The target is a thioredoxin family protein from Cytophagales, possibly a single domain of a longer chain.

Target sequence: MKKASATQPNTALRSAQSAVLLIFFMPANLNTHPHRALLTALAESIQAQFGSHLRVLQIDEVENPDVMSSFGITETPTFVLVKQGVELWRQVGICTEKVLVSLIRQHLTDNK

The site includes target strand residues such as Val20, Arg55, Leu57 and Val82, helix residues such as Gln47, Asp66, Ser70 and Phe71, and loops bearing Arg14 to Gln17, Asn64, Gln84 and Gly85. A 69-residue minibinder meets it mainly through its fourth strand, its helix and the adjoining loops.

Starting binder: MPRILLERLKHRNYEIEIYKDEDPDYAIVEIFPIRKDGSREDVLERLRIKRSNAVKSGKSFIDIYEKPN

All structures and binding outcomes here are predictions from a modeled interface, and none is measured. Every replacement is made in the binder, and each design is compared with the running best.

## Design 1: position 45

The first replacement is glutamate 45 to methionine, in the fourth strand, where the glutamate only grazes target Phe71, Val82 and Gly85. Predicted affinity increases greatly, and this design becomes the running best. Met45 packs against target Val20, Phe71 and Val82, and binder Pro33 and Ser57 gain packing on target Ala16 and Asp66, respectively. A flexible, nonpolar chain probably suits this hydrophobic patch better than a carboxylate, which is costly to strip of water.

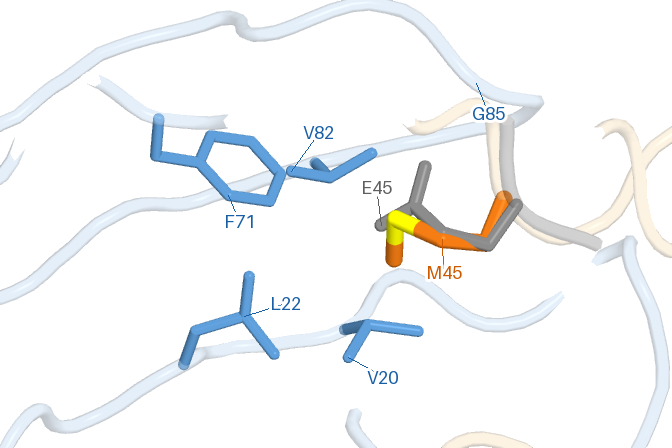
Glutamate 45 to methionine, with the old side chain gray, the new one orange, and target Val20, Leu22, Phe71, Val82 and Gly85 blue. These views use one predicted model apiece and draw its polar contacts as dashes; the text goes by what most predictions agree on, which may be fewer bonds.

## Design 2: position 66

In the helix, glutamate 66 to methionine replaces a salt-bridge partner of target Arg14. The design ranks far lower. Met66 only brushes target Arg55, the binder shifts, and its hydrogen bonds to the backbone of target Ala16 and Gly85 are lost. The charge pair may help hold the binder in position.

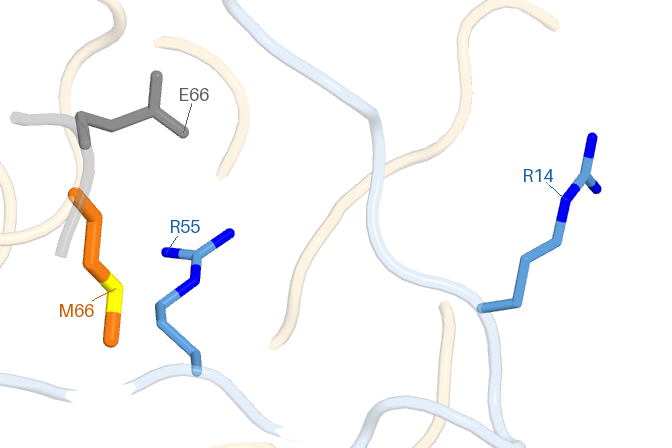
Glutamate 66 to methionine, near target Arg14 and Arg55.

## Design 3: position 45

Methionine 45 to valine changes the residue lying against target Val20, Phe71 and Val82. The calculation strongly disfavors it. Val45 makes only marginal contact with target Phe71 and Gly85. Valine is hydrophobic and suits strands, but seems too short to reach across the patch.

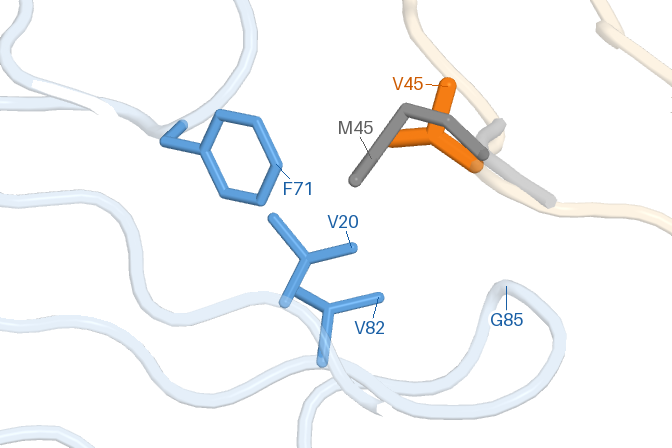
Methionine 45 to valine, with target Val20, Phe71, Val82 and Gly85.

## Design 4: positions 45 and 61

This design pairs methionine 45 to asparagine, at the same patch, with phenylalanine 61 to isoleucine, where a helix ring rests on target Leu57. It ranks far lower. No reliable binding arrangement emerges, so contacts cannot explain the result. A polar amide plausibly fits the patch poorly, but either replacement could be responsible.

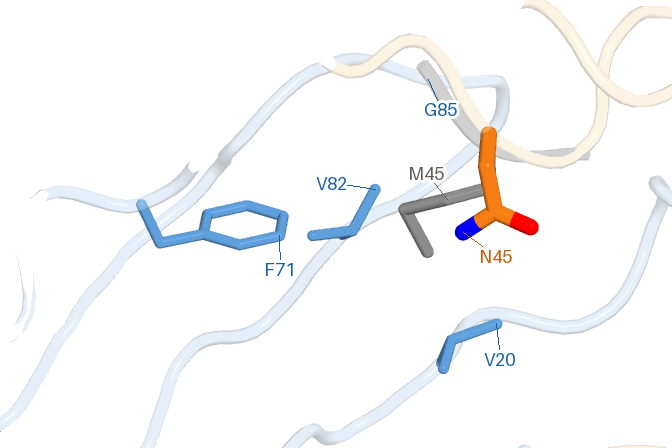
Methionine 45 to asparagine, overlaid on the earlier design's pose beside target Val20, Phe71, Val82 and Gly85.

## Design 5: positions 41 and 66

Glutamate 41 to valine accompanies glutamate 66 to leucine. Glu41, in a loop, touches target Ser15 and hydrogen-bonds to the Ala16 backbone, while Glu66 pairs with target Arg14. The design is predicted to bind more weakly. The binder shifts, Val41 finds no lasting partner, and Leu66 settles on target Leu57. That packing apparently cannot make up for the lost polar contacts.

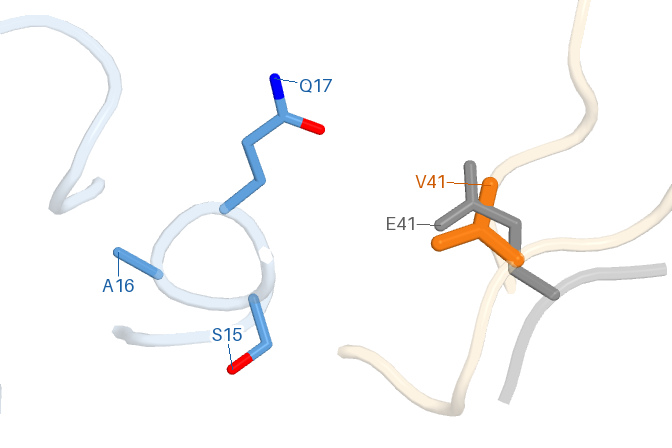
Glutamate 41 to valine, beside target Ser15, Ala16 and Gln17.

## Design 6: positions 43 and 66

The replacements are valine 43 to tyrosine, at a loop contact with target Gln84, and glutamate 66 to tyrosine, at the salt bridge to target Arg14. Predicted affinity decreases sharply. Tyr43 hardly reaches Gln84, Tyr66 holds no consistent contact, and the binder moves, losing its hydrogen bonds to target Gly85. The missing salt bridge may again contribute, though the two effects cannot be separated.

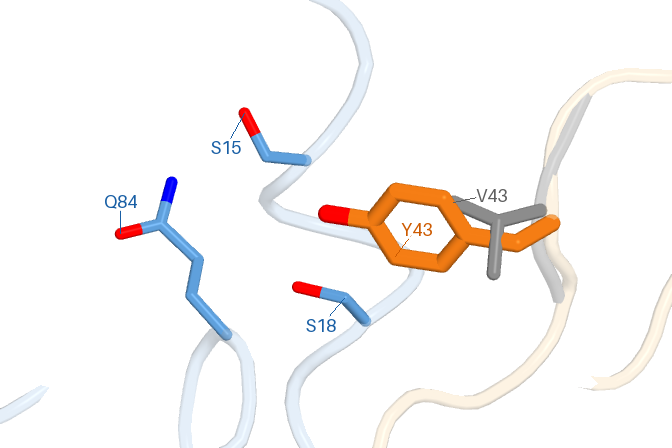
Valine 43 to tyrosine, with the old binder overlaid on the new pose near target Ser15, Ser18 and Gln84.

## Design 7: position 45

Methionine 45 to tyrosine puts a ring where the methionine meets target Val20, Phe71 and Val82. This is expected to reduce affinity greatly. The model finds no dependable placement for the binder, so the reason is uncertain, but a rigid ring with a hydroxyl may not fit where a flexible chain does.

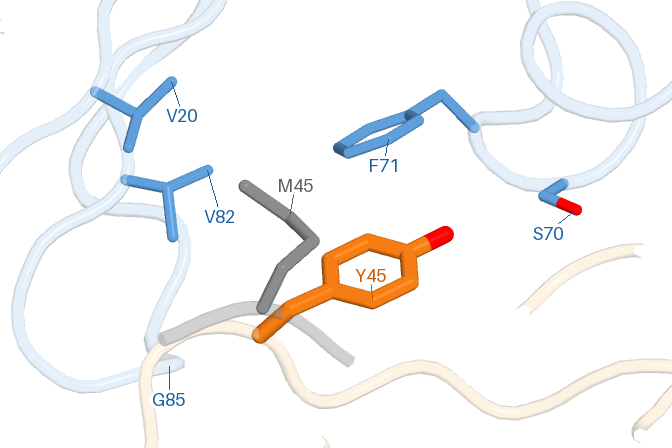
Methionine 45 to tyrosine, with target Val20, Ser70, Phe71, Val82 and Gly85.

## Design 8: position 48

Arginine 48 to lysine alters a strand residue whose backbone hydrogen-bonds to target Ser70. The ranking is essentially unchanged, and the running best stays. Lys48 keeps the bond, as expected when the main chain makes the contact.

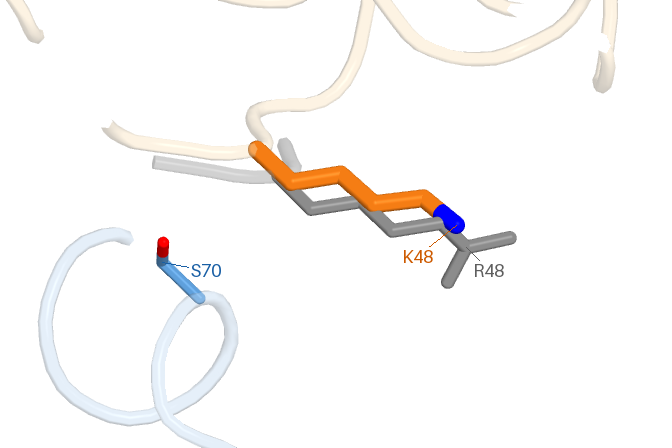
Arginine 48 to lysine, next to target Ser70.

## Design 9: positions 41 and 64

Glutamate 41 to glutamine, at the contact with target Ser15 and Ala16, comes with isoleucine 64 to valine, where the helix packs on target Leu57, Ile59 and Asn64. The design ranks lower. Gln41 merely skims target Gln17, and the shorter Val64 scarcely reaches the isoleucine's partners. Both contacts loosen, and either could account for the decline.

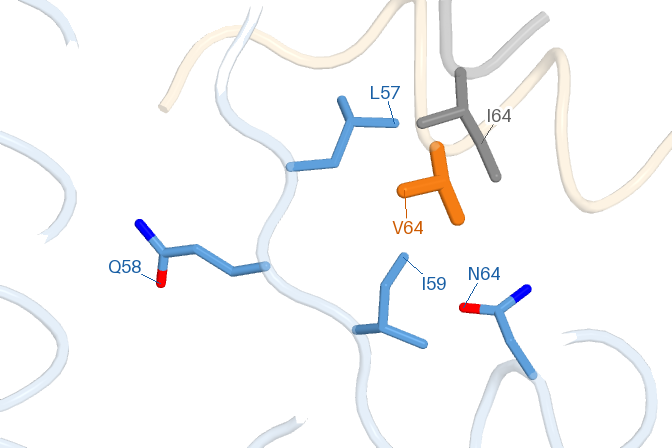
Isoleucine 64 to valine, with target Leu57, Gln58, Ile59 and Asn64.

## Design 10: positions 57 and 65

Both replacements lie in the helix: serine 57 to tyrosine and tyrosine 65 to aspartate. Ser57 hydrogen-bonds to target Asp66, while Tyr65 lies against target Arg14, Arg55 and Leu57 and bonds to Arg55 through the backbone. The pair is heavily disfavored by the calculation. No trustworthy complex is modeled, leaving crowding at 57 and lost ring packing at 65 as possible causes.

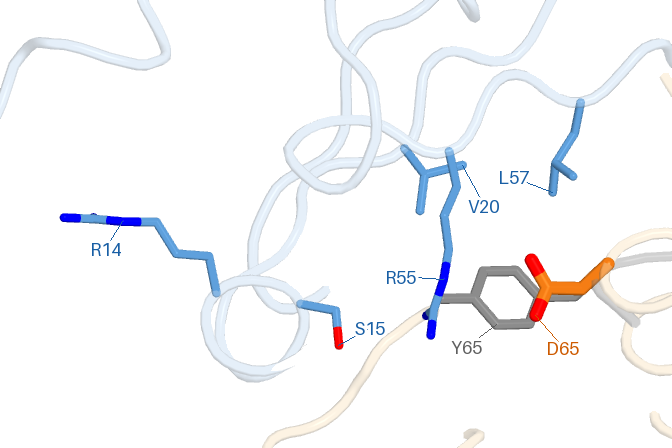
Tyrosine 65 to aspartate, among target Arg14, Ser15, Val20, Arg55 and Leu57.

## Design 11: position 65

Tyrosine 65 to phenylalanine removes only the hydroxyl from the ring that contacts target Arg14, Arg55 and Leu57. Predicted affinity decreases. Phe65 keeps its packing on Arg55 and Leu57 and the backbone bond, but no longer packs on Arg14. The hydroxyl probably extends the side chain's reach to that arginine.

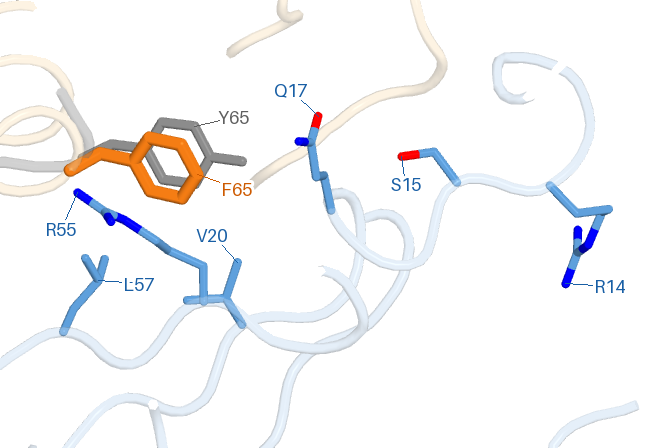
Tyrosine 65 to phenylalanine, with target Arg14, Ser15, Gln17, Val20, Arg55 and Leu57.

## Design 12: positions 49 and 65

Isoleucine 49 to leucine, at a strand contact with target Asp66, joins tyrosine 65 to lysine, beside target Arg14, Arg55 and Leu57. The design is predicted to bind much more weakly. Its placement is too uncertain to read contacts from. A positive charge between two arginines is a plausible cause, although the leucine may contribute.

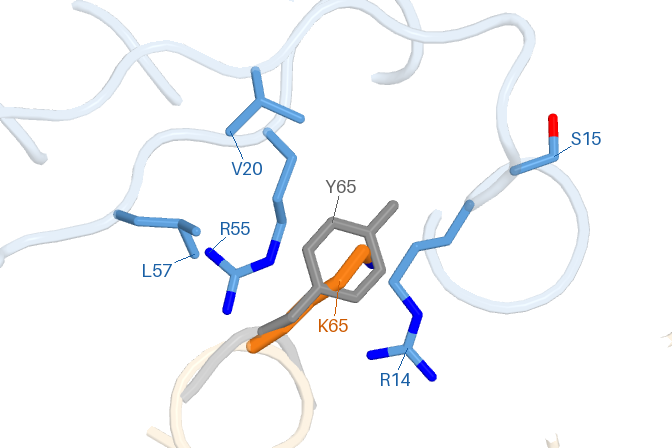
Tyrosine 65 to lysine, overlaid on the earlier design's pose with target Arg14, Ser15, Val20, Arg55 and Leu57.

## Design 13: positions 42 and 45

Aspartate 42 to isoleucine changes a loop residue that grazes target Ala16 and Gln84, and methionine 45 to valine changes the contact with target Val20, Phe71 and Val82. The design ranks far lower. Ile42 packs on Gln84, but Val45 again hardly reaches the patch. Given design 3, the valine could explain the drop by itself.

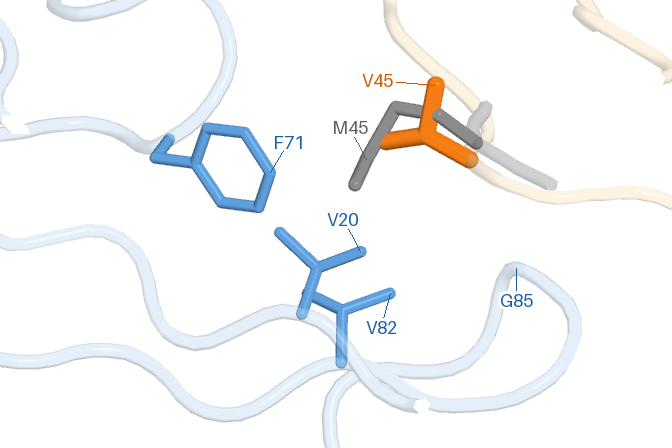
Methionine 45 to valine, facing target Val20, Phe71, Val82 and Gly85.

## Design 14: positions 44 and 69

Here leucine 44 to glutamate is combined with asparagine 69 to glutamine. Leu44 pairs backbones with target Gly85, and the terminal Asn69 hydrogen-bonds to target Gln47 and Arg55. The combination is expected to reduce affinity substantially. The binder shifts, and Glu44 keeps the backbone bond but lies against target Val20, while Gln69 only brushes target Gln58. A charge on a nonpolar surface and the lost terminal bonds may both matter.

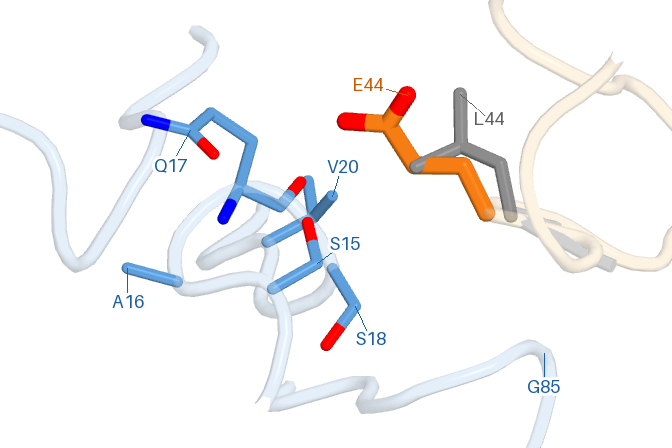
Leucine 44 to glutamate, with target Ser15, Ala16, Gln17, Ser18, Val20 and Gly85.

## Design 15: positions 42 and 47

Aspartate 42 to leucine, loosely beside target Ala16 and Gln84, accompanies leucine 47 to phenylalanine, where the strand rests on target Ser70 and Phe71. The calculation strongly disfavors the pair. Both new residues keep the old partners, but binder Arg48 loses its bond to target Ser70, and binder Asn53 and Ser57 lose theirs to target Asp66. Despite a new salt bridge from binder Lys56 to that aspartate, the larger ring may unsettle this region, though it is not tested alone.

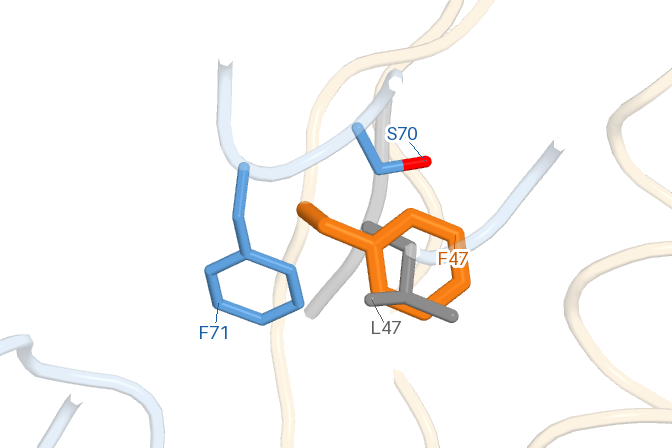
Leucine 47 to phenylalanine, against target Ser70 and Phe71.

## Design 16: positions 64 and 69

Isoleucine 64 to leucine is paired with asparagine 69 to leucine. Ile64 packs on target Leu57, Ile59 and Asn64, and Asn69 hydrogen-bonds to target Gln47 and Arg55. The design is predicted to bind more tightly and becomes the running best, carrying both leucines forward with Met45.

Leu64 packs only on target Leu57, while Leu69 lies against target Arg14, Gln47 and Arg55. Binder Leu47 also gains target Val67, and binder Glu66 adds a backbone bond to target Arg14. Leu69 may exploit the nonpolar stems of its polar neighbors, and leucine favors helices more than isoleucine does, but neither replacement can be credited alone.

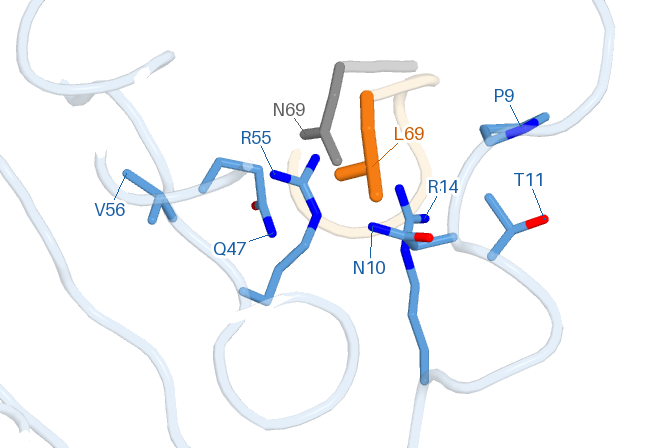
Asparagine 69 to leucine, with target Arg14, Gln47, Arg55 and their neighbors.

## Design 17: position 42

Aspartate 42 to glutamate lengthens a loop residue in faint contact with target Ala16 and Gln84. Predicted affinity holds about level, and the replacement is not kept. Glu42 remains just as peripheral, which probably explains the tolerance. The backbone bond from binder Glu66 to target Arg14 disappears at no evident cost.

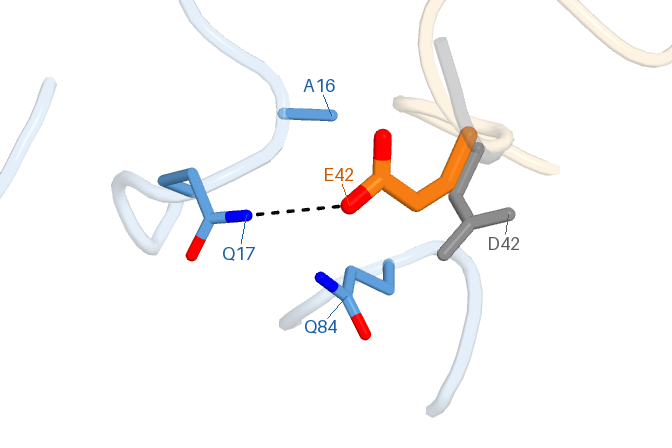
Aspartate 42 to glutamate, near target Ala16, Gln17 and Gln84.

## Design 18: positions 42 and 45

Aspartate 42 to valine, near target Ala16 and Gln84, comes with methionine 45 to tyrosine, at target Val20, Phe71 and Val82. The design ranks far lower. As in design 7, the binder has no credible placement, so the tyrosine is the likelier cause.

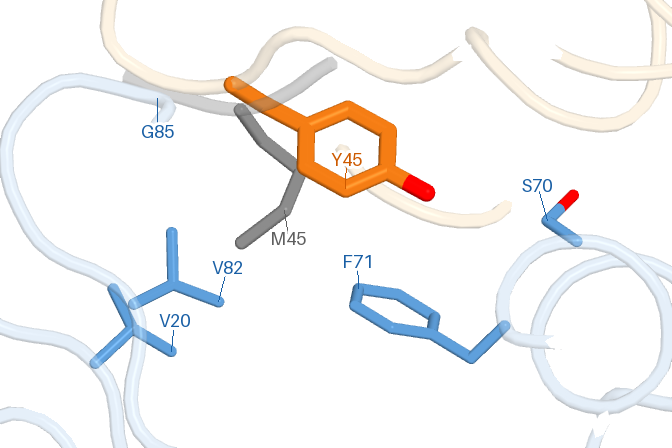
Methionine 45 to tyrosine, beside target Val20, Ser70, Phe71, Val82 and Gly85.

## Design 19: position 60

Serine 60 to glutamate changes a helix residue that just skirts target Glu63 and Asn64. The calculation favors neither version, and the serine stays. Glu60 makes no persistent contact, suggesting that this position lies at the margin of the interface.

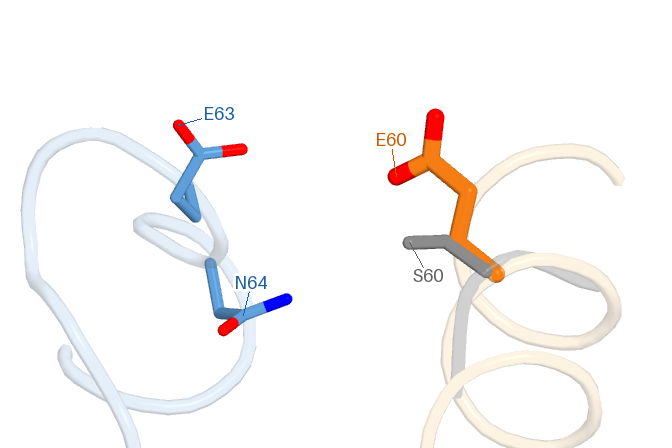
Serine 60 to glutamate, near target Glu63 and Asn64.

## The resulting binder

Design 16 is the best overall, combining glutamate 45 to methionine, isoleucine 64 to leucine and asparagine 69 to leucine. It ranks far higher than the start, and its interface is modeled with confidence.

Final binder: MPRILLERLKHRNYEIEIYKDEDPDYAIVEIFPIRKDGSREDVLMRLRIKRSNAVKSGKSFIDLYEKPL

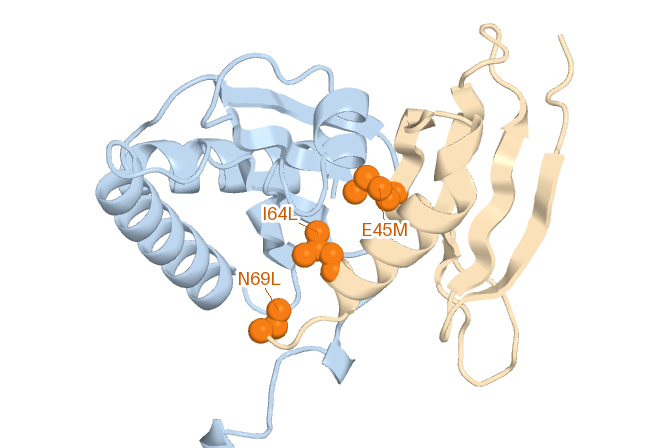
The whole final complex, with the target pale blue, the binder pale orange and the side chains that differ from the start as orange spheres.

## What the target wants

The predictions most clearly favor a long, flexible, nonpolar side chain at binder position 45, against target Val20, Phe71 and Val82. Methionine ranks far above glutamate, valine and tyrosine. Around target Arg14, Arg55 and Leu57, they favor tyrosine at 65 over phenylalanine, and the leucines at 64 and 69 as a pair. They also favor glutamate at 66: every design replacing it shifts and ranks lower, although its salt bridge is not evident in the final model.

Supporting contacts come from binder Glu41 on target Ser15 and Ala16, binder Leu47 on target Val67, Ser70 and Phe71, binder Phe61 on target Leu57, and binder Asn53 and Ser57 bonding to target Asp66. The evidence for these is less direct, since they are changed only in pairs or not at all. Glutamate at 42 or 60 and lysine at 48 make little predicted difference.

The calculations argue against short, charged or aromatic residues at 45 and against giving up the acid at 66. More tentatively, they disfavor a charge at 44 or 65 and extra bulk at 47 or 57.